# Nanobody substitutions against a Planctopirus peptidase A2 domain

The target is a peptidase A2 domain-containing protein from Planctopirus, possibly a single domain of it.

Target sequence: MKGYINDRLEPVLPVYLLGNDDRSLRVEAIIDTGCTTYLVLDHGVIQELGLSPIGTGQYLTADGSLAIGDIFQVDVVTEFGRATVEAYGGGTTTLIGMALLAGFSLRMNIFAGGEVVLEALEDI

Starting nanobody, numbered sequentially rather than by an antibody scheme: QVQLQESGGGLVQAGGSLRLTCALSERLDSNYDVGWFRQPPGKEREFVASLFLDDGKTHYTDSVKGRFTISRDNAENTLYLQMNSLKTEDTAVYYCAAGDKDKRRGPFYLNYWGQGTQVTVSS

Folding the sequences together gives this model.
């Protein structure tokens, strides 16, 4: 599964998110290795997918501060399969956290237009 | 484990229709999700459509909404993709997939894949 390094040197990984009322969205999500949750959803993505909160929670941001936000259930679809995960809302950018990448190898060529590669660690 | 075999690919003119068939080696229960992916020339495999077997919900990528329909015939262990109003951008190898909710890699359910069928849409 491949993404790219953008002009801001951010690792982009396109994913498909499934929401309510048969909605889906291709999102150019940013991998954030400082984030330990599954996903953080921006407000636009939440609105387009028609998601309703299932609760509230706290998570640590990359700067070590505590963020409080609504929690949503969302489906992520990739070539590896589907994941049903809890995501936090309230960001301005959709972020992929380390919990979503569990069991994968992440390789990046860190320059604008560089390759981002996600591979299964125990591929058969 | 489940085995999948696609058929029904071929050459079709833009604006035409094609129905892809995925034969499943066994009946799948509500513990599976099924779907279609495609790999355009020189591009990564991309999501097309899914069908959740527990609630019957379907999802489509934006570029195929209103043109493609995923369905299944449980009696014949068959998954379909009806493709209408085909565009040259729909040219790809099409794969069917089944995800077993009891098998995971990280948070993901493990996909089983077919071999793929070529769809070529000419202008």
């Amino acid at each position: 599964m491949k993404g790219y390094i953008n002009d801001r040197l951010e690792p982009v990984l396109p994913v498909y998110l499934l929401g309510n009322d048969d909605r889906s969205l291709r999102v150019e999500a940013i991998i954030d290795t400082g984030c330990t949750t599954y996903l953080v959803l921006d407000h636009g993505v939440i609105q387009e997918l028609g998601l309703s909160p299932i609760g509230t929670g706290q998570y640590l941001t990359a700067d070590g501060s505590l963020a409080i936000g609504d929690i949503f259930q969302v489906d992520v679809v990739t070539e590896f399969g589907r994941a049903t995960v809890e995501a936090y809302g309230g960001g301005t950018t959709t972020l992929i956290g380390m919990a979503l990448l569990a069991g994968f190898s992440l390789r990046m060529n860190i320059f604008a237009g560089g390759e981002v590669v996600l591979e299964a660690l125990e591929d058969i | 484990q489940v085995q999948l075999q696609e058929s029904g690919g071929g050459l079709v003119q833009a604006g035409g229709s094609l129905r892809l068939t995925c034969a499943l080696s066994e009946r799948l229960d509500s513990n599976y999700d099924v779907g279609w992916f495609r790999q355009p020339p020189g591009k990564e495999r991309e999501f097309v459509a899914s069908l959740f077997l527990d609630d019957g919900k379907t999802h489509y990528t934006d570029s195929v909404k209103g043109r493609f329909t995923i369905s299944r015939d449980n009696a014949e262990n068959t998954l379909y993709l009806q493709m209408n109003s085909l565009k040259t951008e729909d040219t790809a190898v099409y794969y069917c997939a089944a995800g077993d909710k009891d098998k995971r890699r990280g948070p993901f359910y493990l996909n089983y894949w077919g071999q793929g069928t070529q769809v070529t849409v000419s202008s």

Every structure and binding outcome here comes from computation, not experiment.

## Trial 1: F52W + H59W + Y109E

In the binder's CDR2, Phe52 lies against target Leu18 and Arg82, and His59 against target Leu18 and Asp22. In CDR3, Tyr109 rests on target Arg82 and shares a backbone hydrogen bond with it.

Predicted affinity falls sharply, and the starting design remains the incumbent. No reliable pose emerges, so crowding in CDR2 and loss of the tyrosine ring are only possible causes.

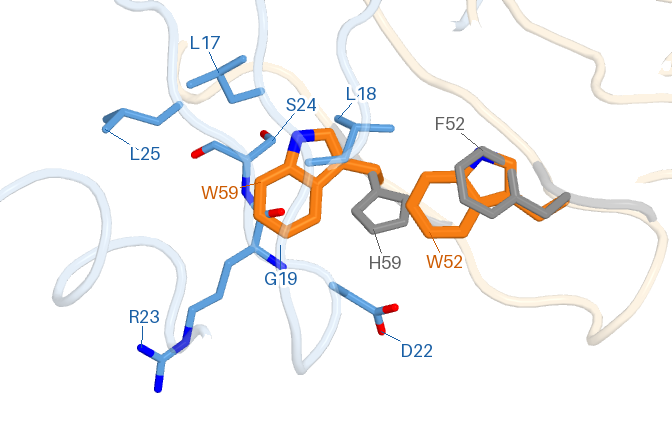
H59W and F52W, overlaid on the earlier pose near target Leu18 and Asp22, with old side chains gray, new ones orange and target residues blue. In every panel, a dashed line is a polar contact in that particular model; the text counts only contacts that most of the models share.

## Trial 2: K57R + P107G

Binder Lys57 in CDR2 grazes target Asp22, while Pro107 in CDR3 nestles against target Tyr38, Ala83 and Leu100.

The pair is predicted to weaken binding and is dropped. Arg57 forms a salt bridge with target Asp75 but approaches the positive Arg82. Gly107 trades proline's packing for a backbone hydrogen bond to target Leu100, and binder Asn111 loses its hold on target Glu79 and Phe80. Repulsion or a looser loop may outweigh the new bonds.

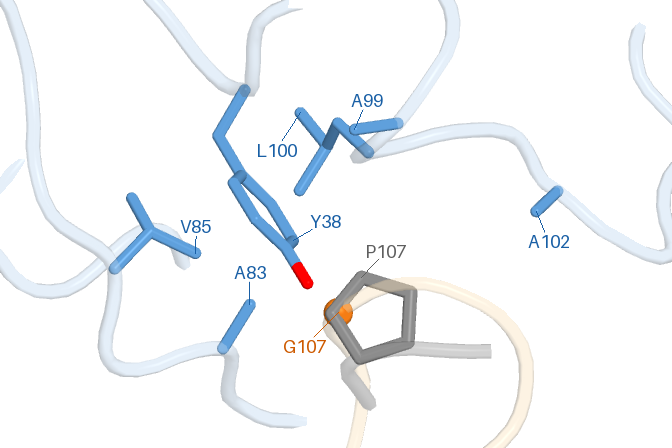
P107G beside target Tyr38, Ala83 and Leu100.

## Trial 3: F52W + R105K

Binder Phe52 covers target Leu18 and Arg82. Arg105, in CDR3, lies on target Phe104 and Ala120 and hydrogen-bonds to the Glu122 backbone.

Predicted affinity rises, making this variant the incumbent. Trp52 keeps the old contacts and reaches target Asp75. Lys105 adds contact with target Gly103 and moves its hydrogen bond to the Leu121 backbone. A broader ring or a closer fit at 105 could explain the gain.

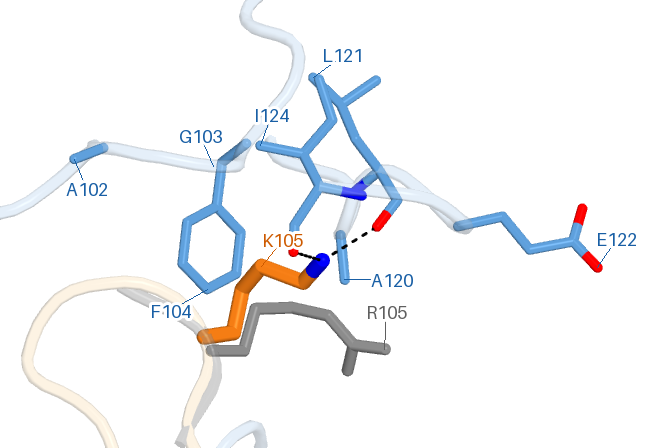
R105K near target Phe104, Ala120, Leu121 and Glu122.

## Trial 4: K105R + N111Q

Binder Lys105 touches target Gly103, Phe104 and Ala120 and bonds to the Leu121 backbone. Asn111, in CDR3, rests on target Phe80 and hydrogen-bonds to the backbones of Glu79 and Phe80.

Predicted affinity is essentially unchanged, so the incumbent stays. Arg105 retains only target Phe104 and Ala120, while Gln111 keeps the bond to target Glu79 and meets Gly81. Unless their effects cancel, both positions seem to allow some latitude.

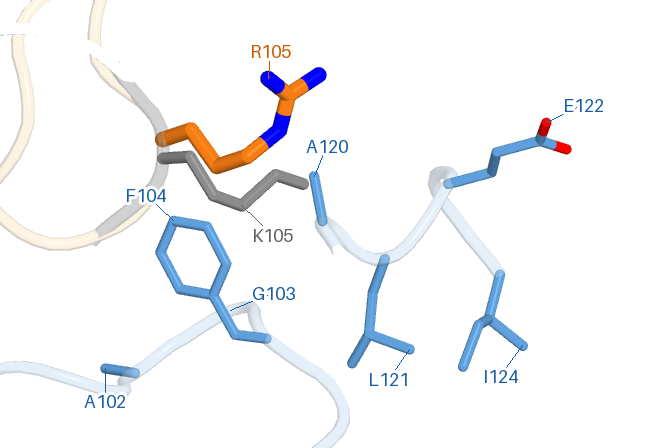
K105R near target Gly103, Phe104 and Ala120.

## Trial 5: W52H + F108Q

Binder Trp52 spans target Leu18, Asp75 and Arg82. Phe108, in CDR3, sits among target Val76, Thr78, Gly81, Arg82, Ala83, Leu100 and Phe104.

These substitutions are predicted to weaken binding greatly and are discarded. The model finds no dependable pose. Glutamine's polar amide probably suits this largely nonpolar pocket poorly, though the smaller ring at 52 may contribute.

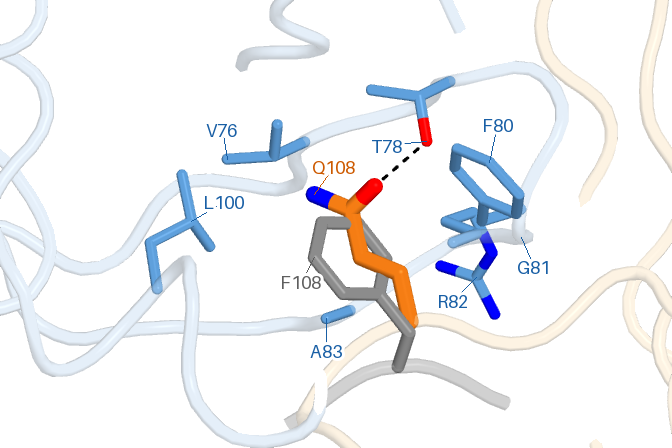
F108Q among target Val76, Ala83 and Leu100.

## Trial 6: T58W + K101T + Y109K

Binder Thr58 in CDR2 brushes target Asp22. Lys101 in CDR3 lies near the like-charged target Arg82, on which binder Tyr109 rests.

Predicted affinity decreases steeply, leaving the incumbent in place. Trp58 still makes only glancing contact, and Thr101 makes no stable one. Lys109 preserves the backbone bond but puts a positive charge where the ring was, likely relocating the repulsion instead of removing it.

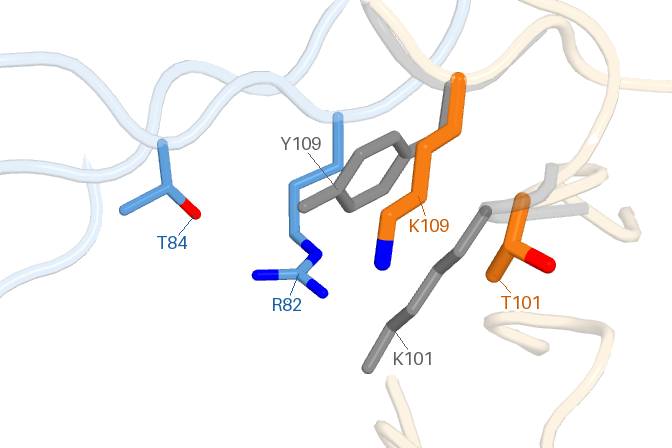
Y109K and K101T near target Arg82 and Thr84.

## Trial 7: H59R + Y109S + N111D

Binder His59 contacts target Leu18 and Asp22, Tyr109 contacts target Arg82, and Asn111 bonds to the target backbone at Glu79 and Phe80.

A large fall in predicted affinity rules the set out. Without a trustworthy pose, the cause is uncertain. Serine cannot supply a ring's packing, and aspartate brings negative charge toward target Glu79.

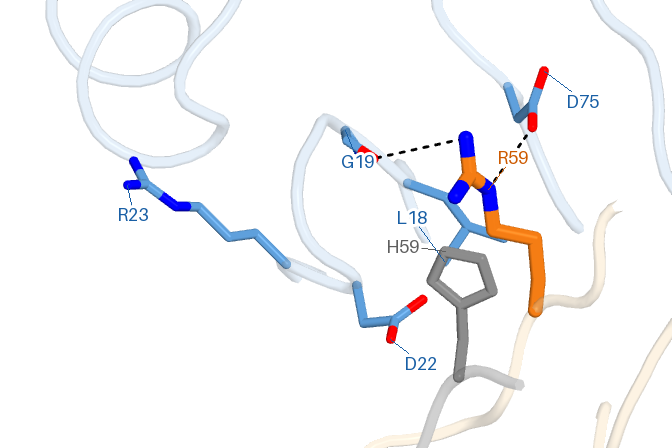
H59R near target Leu18, Gly19 and Asp22.

## Trial 8: D33Q + F108N + Y109T

Binder Asp33, in CDR1, forms a salt bridge with target Arg82. Binder Phe108 fills the pocket by target Leu100 and Phe104, and Tyr109 lies along target Arg82.

The incumbent stands, as predicted affinity falls heavily. No convincing pose is found. Removing a complementary charge and neighboring aromatic rings together plausibly strips the center of the interface.

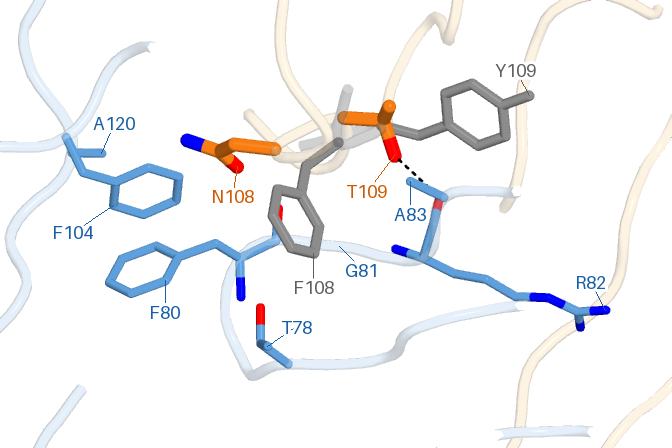
F108N and Y109T near target Phe80, Arg82 and Phe104.

## Trial 9: D33N + L110N + N111T

Binder Asp33 pairs with target Arg82. In CDR3, Leu110 skims target Phe80, and Asn111 bonds to the target's Glu79 and Phe80 backbones.

This combination is predicted to weaken binding substantially and is not kept. Neutral Asn33 touches target Arg82 without a salt bridge, Asn110 has no lasting contact, and Thr111 bonds only to target Phe80. Framework contacts also shift, with binder Phe37 leaving target Thr78 and Phe47 leaving target Tyr16. The lost charge pair is one likely cost.

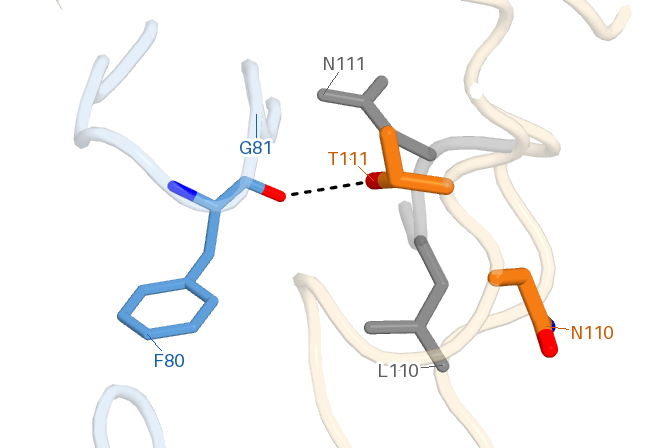
N111T and L110N near target Phe80 and Gly81, with the earlier binder overlaid on the new pose.

## Trial 10: Y109A + N111Q

Binder Tyr109 lies on target Arg82, and Asn111 on target Phe80.

Predicted affinity decreases greatly, and the incumbent is retained. The pose is unresolved. Since Gln111 appears tolerated in trial 4, suspicion falls mainly on losing the tyrosine side chain.

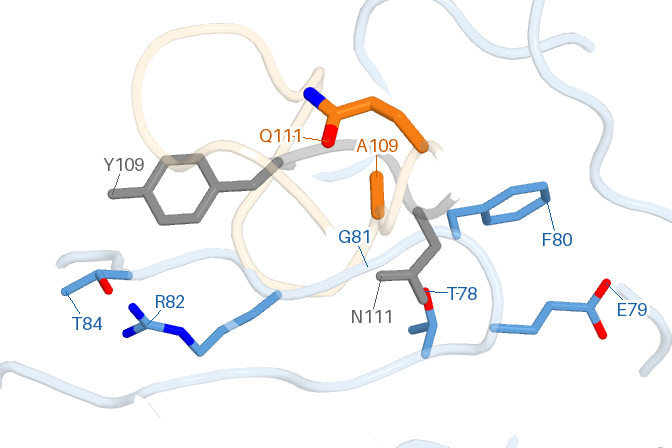
Y109A and N111Q overlaid on the earlier pose near target Phe80, Gly81 and Arg82.

## Trial 11: W52F + L110Y

Binder Trp52 contacts target Leu18, Asp75 and Arg82, while Leu110 only grazes target Phe80.

The variant is set aside after a steep fall in predicted affinity, with no credible pose. Phe52 supports a pose in the starting design, which points toward Tyr110. A residue with little target contact may still shape its loop.

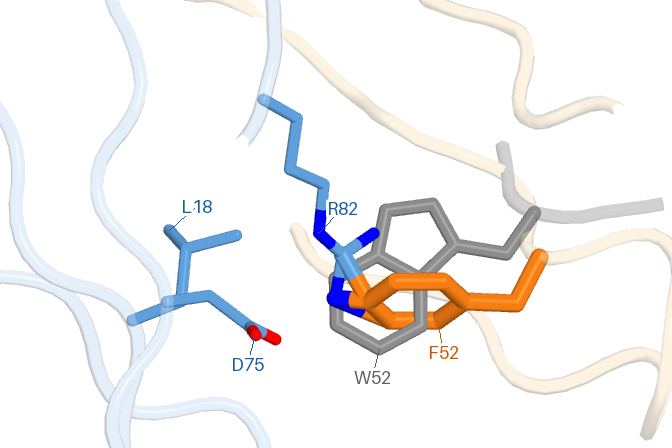
W52F beside target Leu18, Asp75 and Arg82.

## Trial 12: P107Y + F108Q + Y109L

These consecutive CDR3 residues run from target Tyr38, through the pocket at Leu100 and Phe104, to Arg82.

Replacing them is predicted to weaken binding severely, so the incumbent holds. No pose is reliable. The loop loses proline's rigidity and the pocket-filling ring, and a tyrosine at 107 evidently does not compensate.

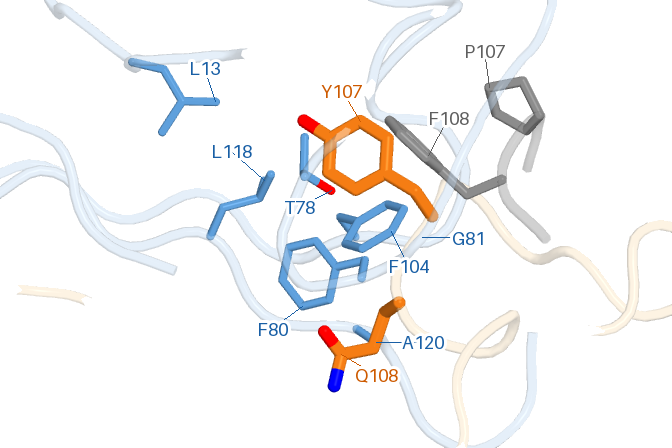
P107Y and F108Q overlaid on the earlier pose near target Phe80, Phe104 and Ala120.

## Trial 13: D33N + F108L

Binder Asp33 balances the charge of target Arg82, and Phe108 occupies the adjacent pocket.

Predicted affinity falls markedly, and neither substitution is kept. Again the pose is uncertain. Leucine is nonpolar but smaller and not flat, so it may fit poorly. However, D33N also features in the loss in trial 9 and could be responsible.

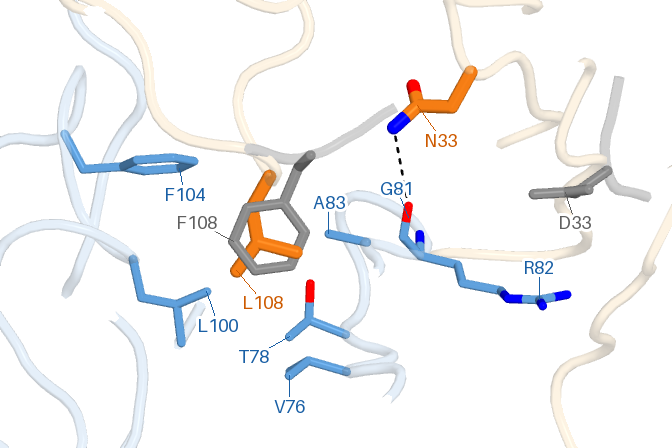
F108L and D33N near target Arg82, Leu100 and Phe104.

## Trial 14: H59V + Y109F

Binder His59 touches target Leu18 and Asp22, and Tyr109 leans on target Arg82.

The pair brings a large decrease in predicted affinity and is dropped. Val59 reaches only target Leu18. Phe109 keeps the backbone bond but no longer packs against target Arg82. Tyrosine's hydroxyl may matter, as may reach at 59, but these modest contact changes do not fully explain the size of the loss.

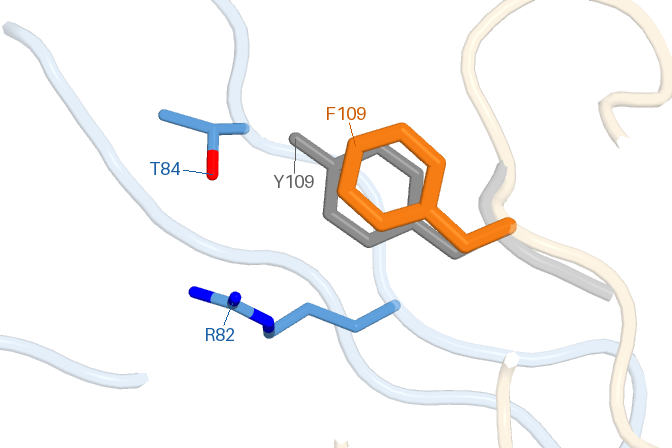
Y109F beside target Arg82 and Thr84.

## Trial 15: S50A + H59Y + K105H

In the binder's CDR2, Ser50 brushes target Leu18, and His59 meets target Leu18 and Asp22. Binder Lys105 lies on target Gly103, Phe104 and Ala120 and bonds to the Leu121 backbone.

Predicted affinity increases, and this variant becomes the incumbent. Ala50 has no persistent contact. Tyr59 preserves histidine's packing and adds a hydrogen bond to the target Gly19 backbone. His105 keeps lysine's packing, extends it to target Leu121 and bonds instead to the Gly103 backbone.

Rings bearing polar groups plausibly suit both sites, though no substitution is tested alone. Binder Asn111 loses its hydrogen bonds, suggesting that they are dispensable.

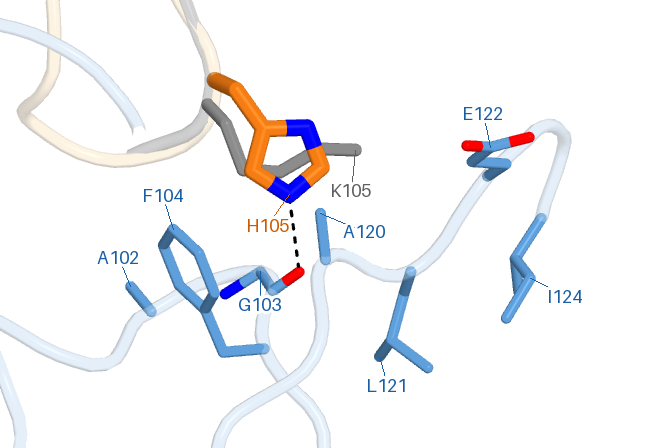
K105H among target Gly103, Phe104, Ala120 and Leu121.

## The resulting design

The best design carries S50A + F52W + H59Y + R105H relative to the start. It has a confidently modelled interface and higher predicted affinity.

Final sequence: QVQLQESGGGLVQAGGSLRLTCALSERLDSNYDVGWFRQPPGKEREFVAALWLDDGKTYYTDSVKGRFTISRDNAENTLYLQMNSLKTEDTAVYYCAAGDKDKRHGPFYLNYWGQGTQVTVSS

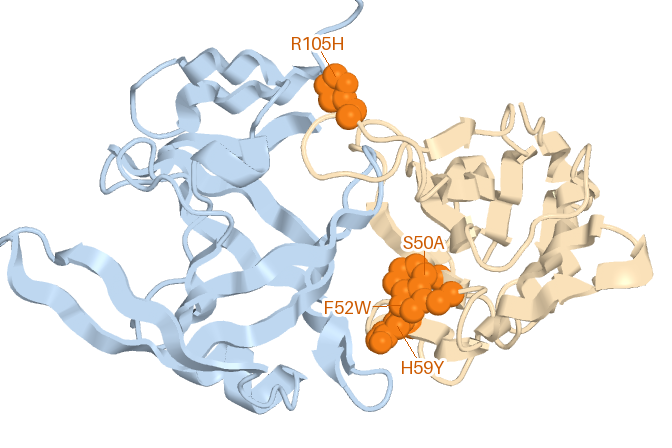
The whole final complex, with the target pale blue, the binder pale orange and side chains that differ from the start as orange spheres.

## What the predictions favor

The predictions favor an intact CDR3 core in the binder: rigid Pro107 by target Tyr38, aromatic Phe108 in the pocket at target Leu100 and Phe104, and Tyr109 along target Arg82. That arginine is also served by the binder's negative Asp33 and broad Trp52 ring. Binder framework residues Phe37 and Phe47, never varied, cover the target's Val77 and its surroundings.

At the edges, the favored side chains combine packing with hydrogen bonds to the target backbone, as binder Tyr59 and His105 do. Position 111 appears to accept asparagine or glutamine.

The changes to avoid are replacing binder Pro107, Phe108, Tyr109 or Leu110, neutralizing Asp33, and bringing new positive charge toward target Arg82. Each accompanies lower predicted affinity, although always alongside other substitutions, so individual roles remain inferences.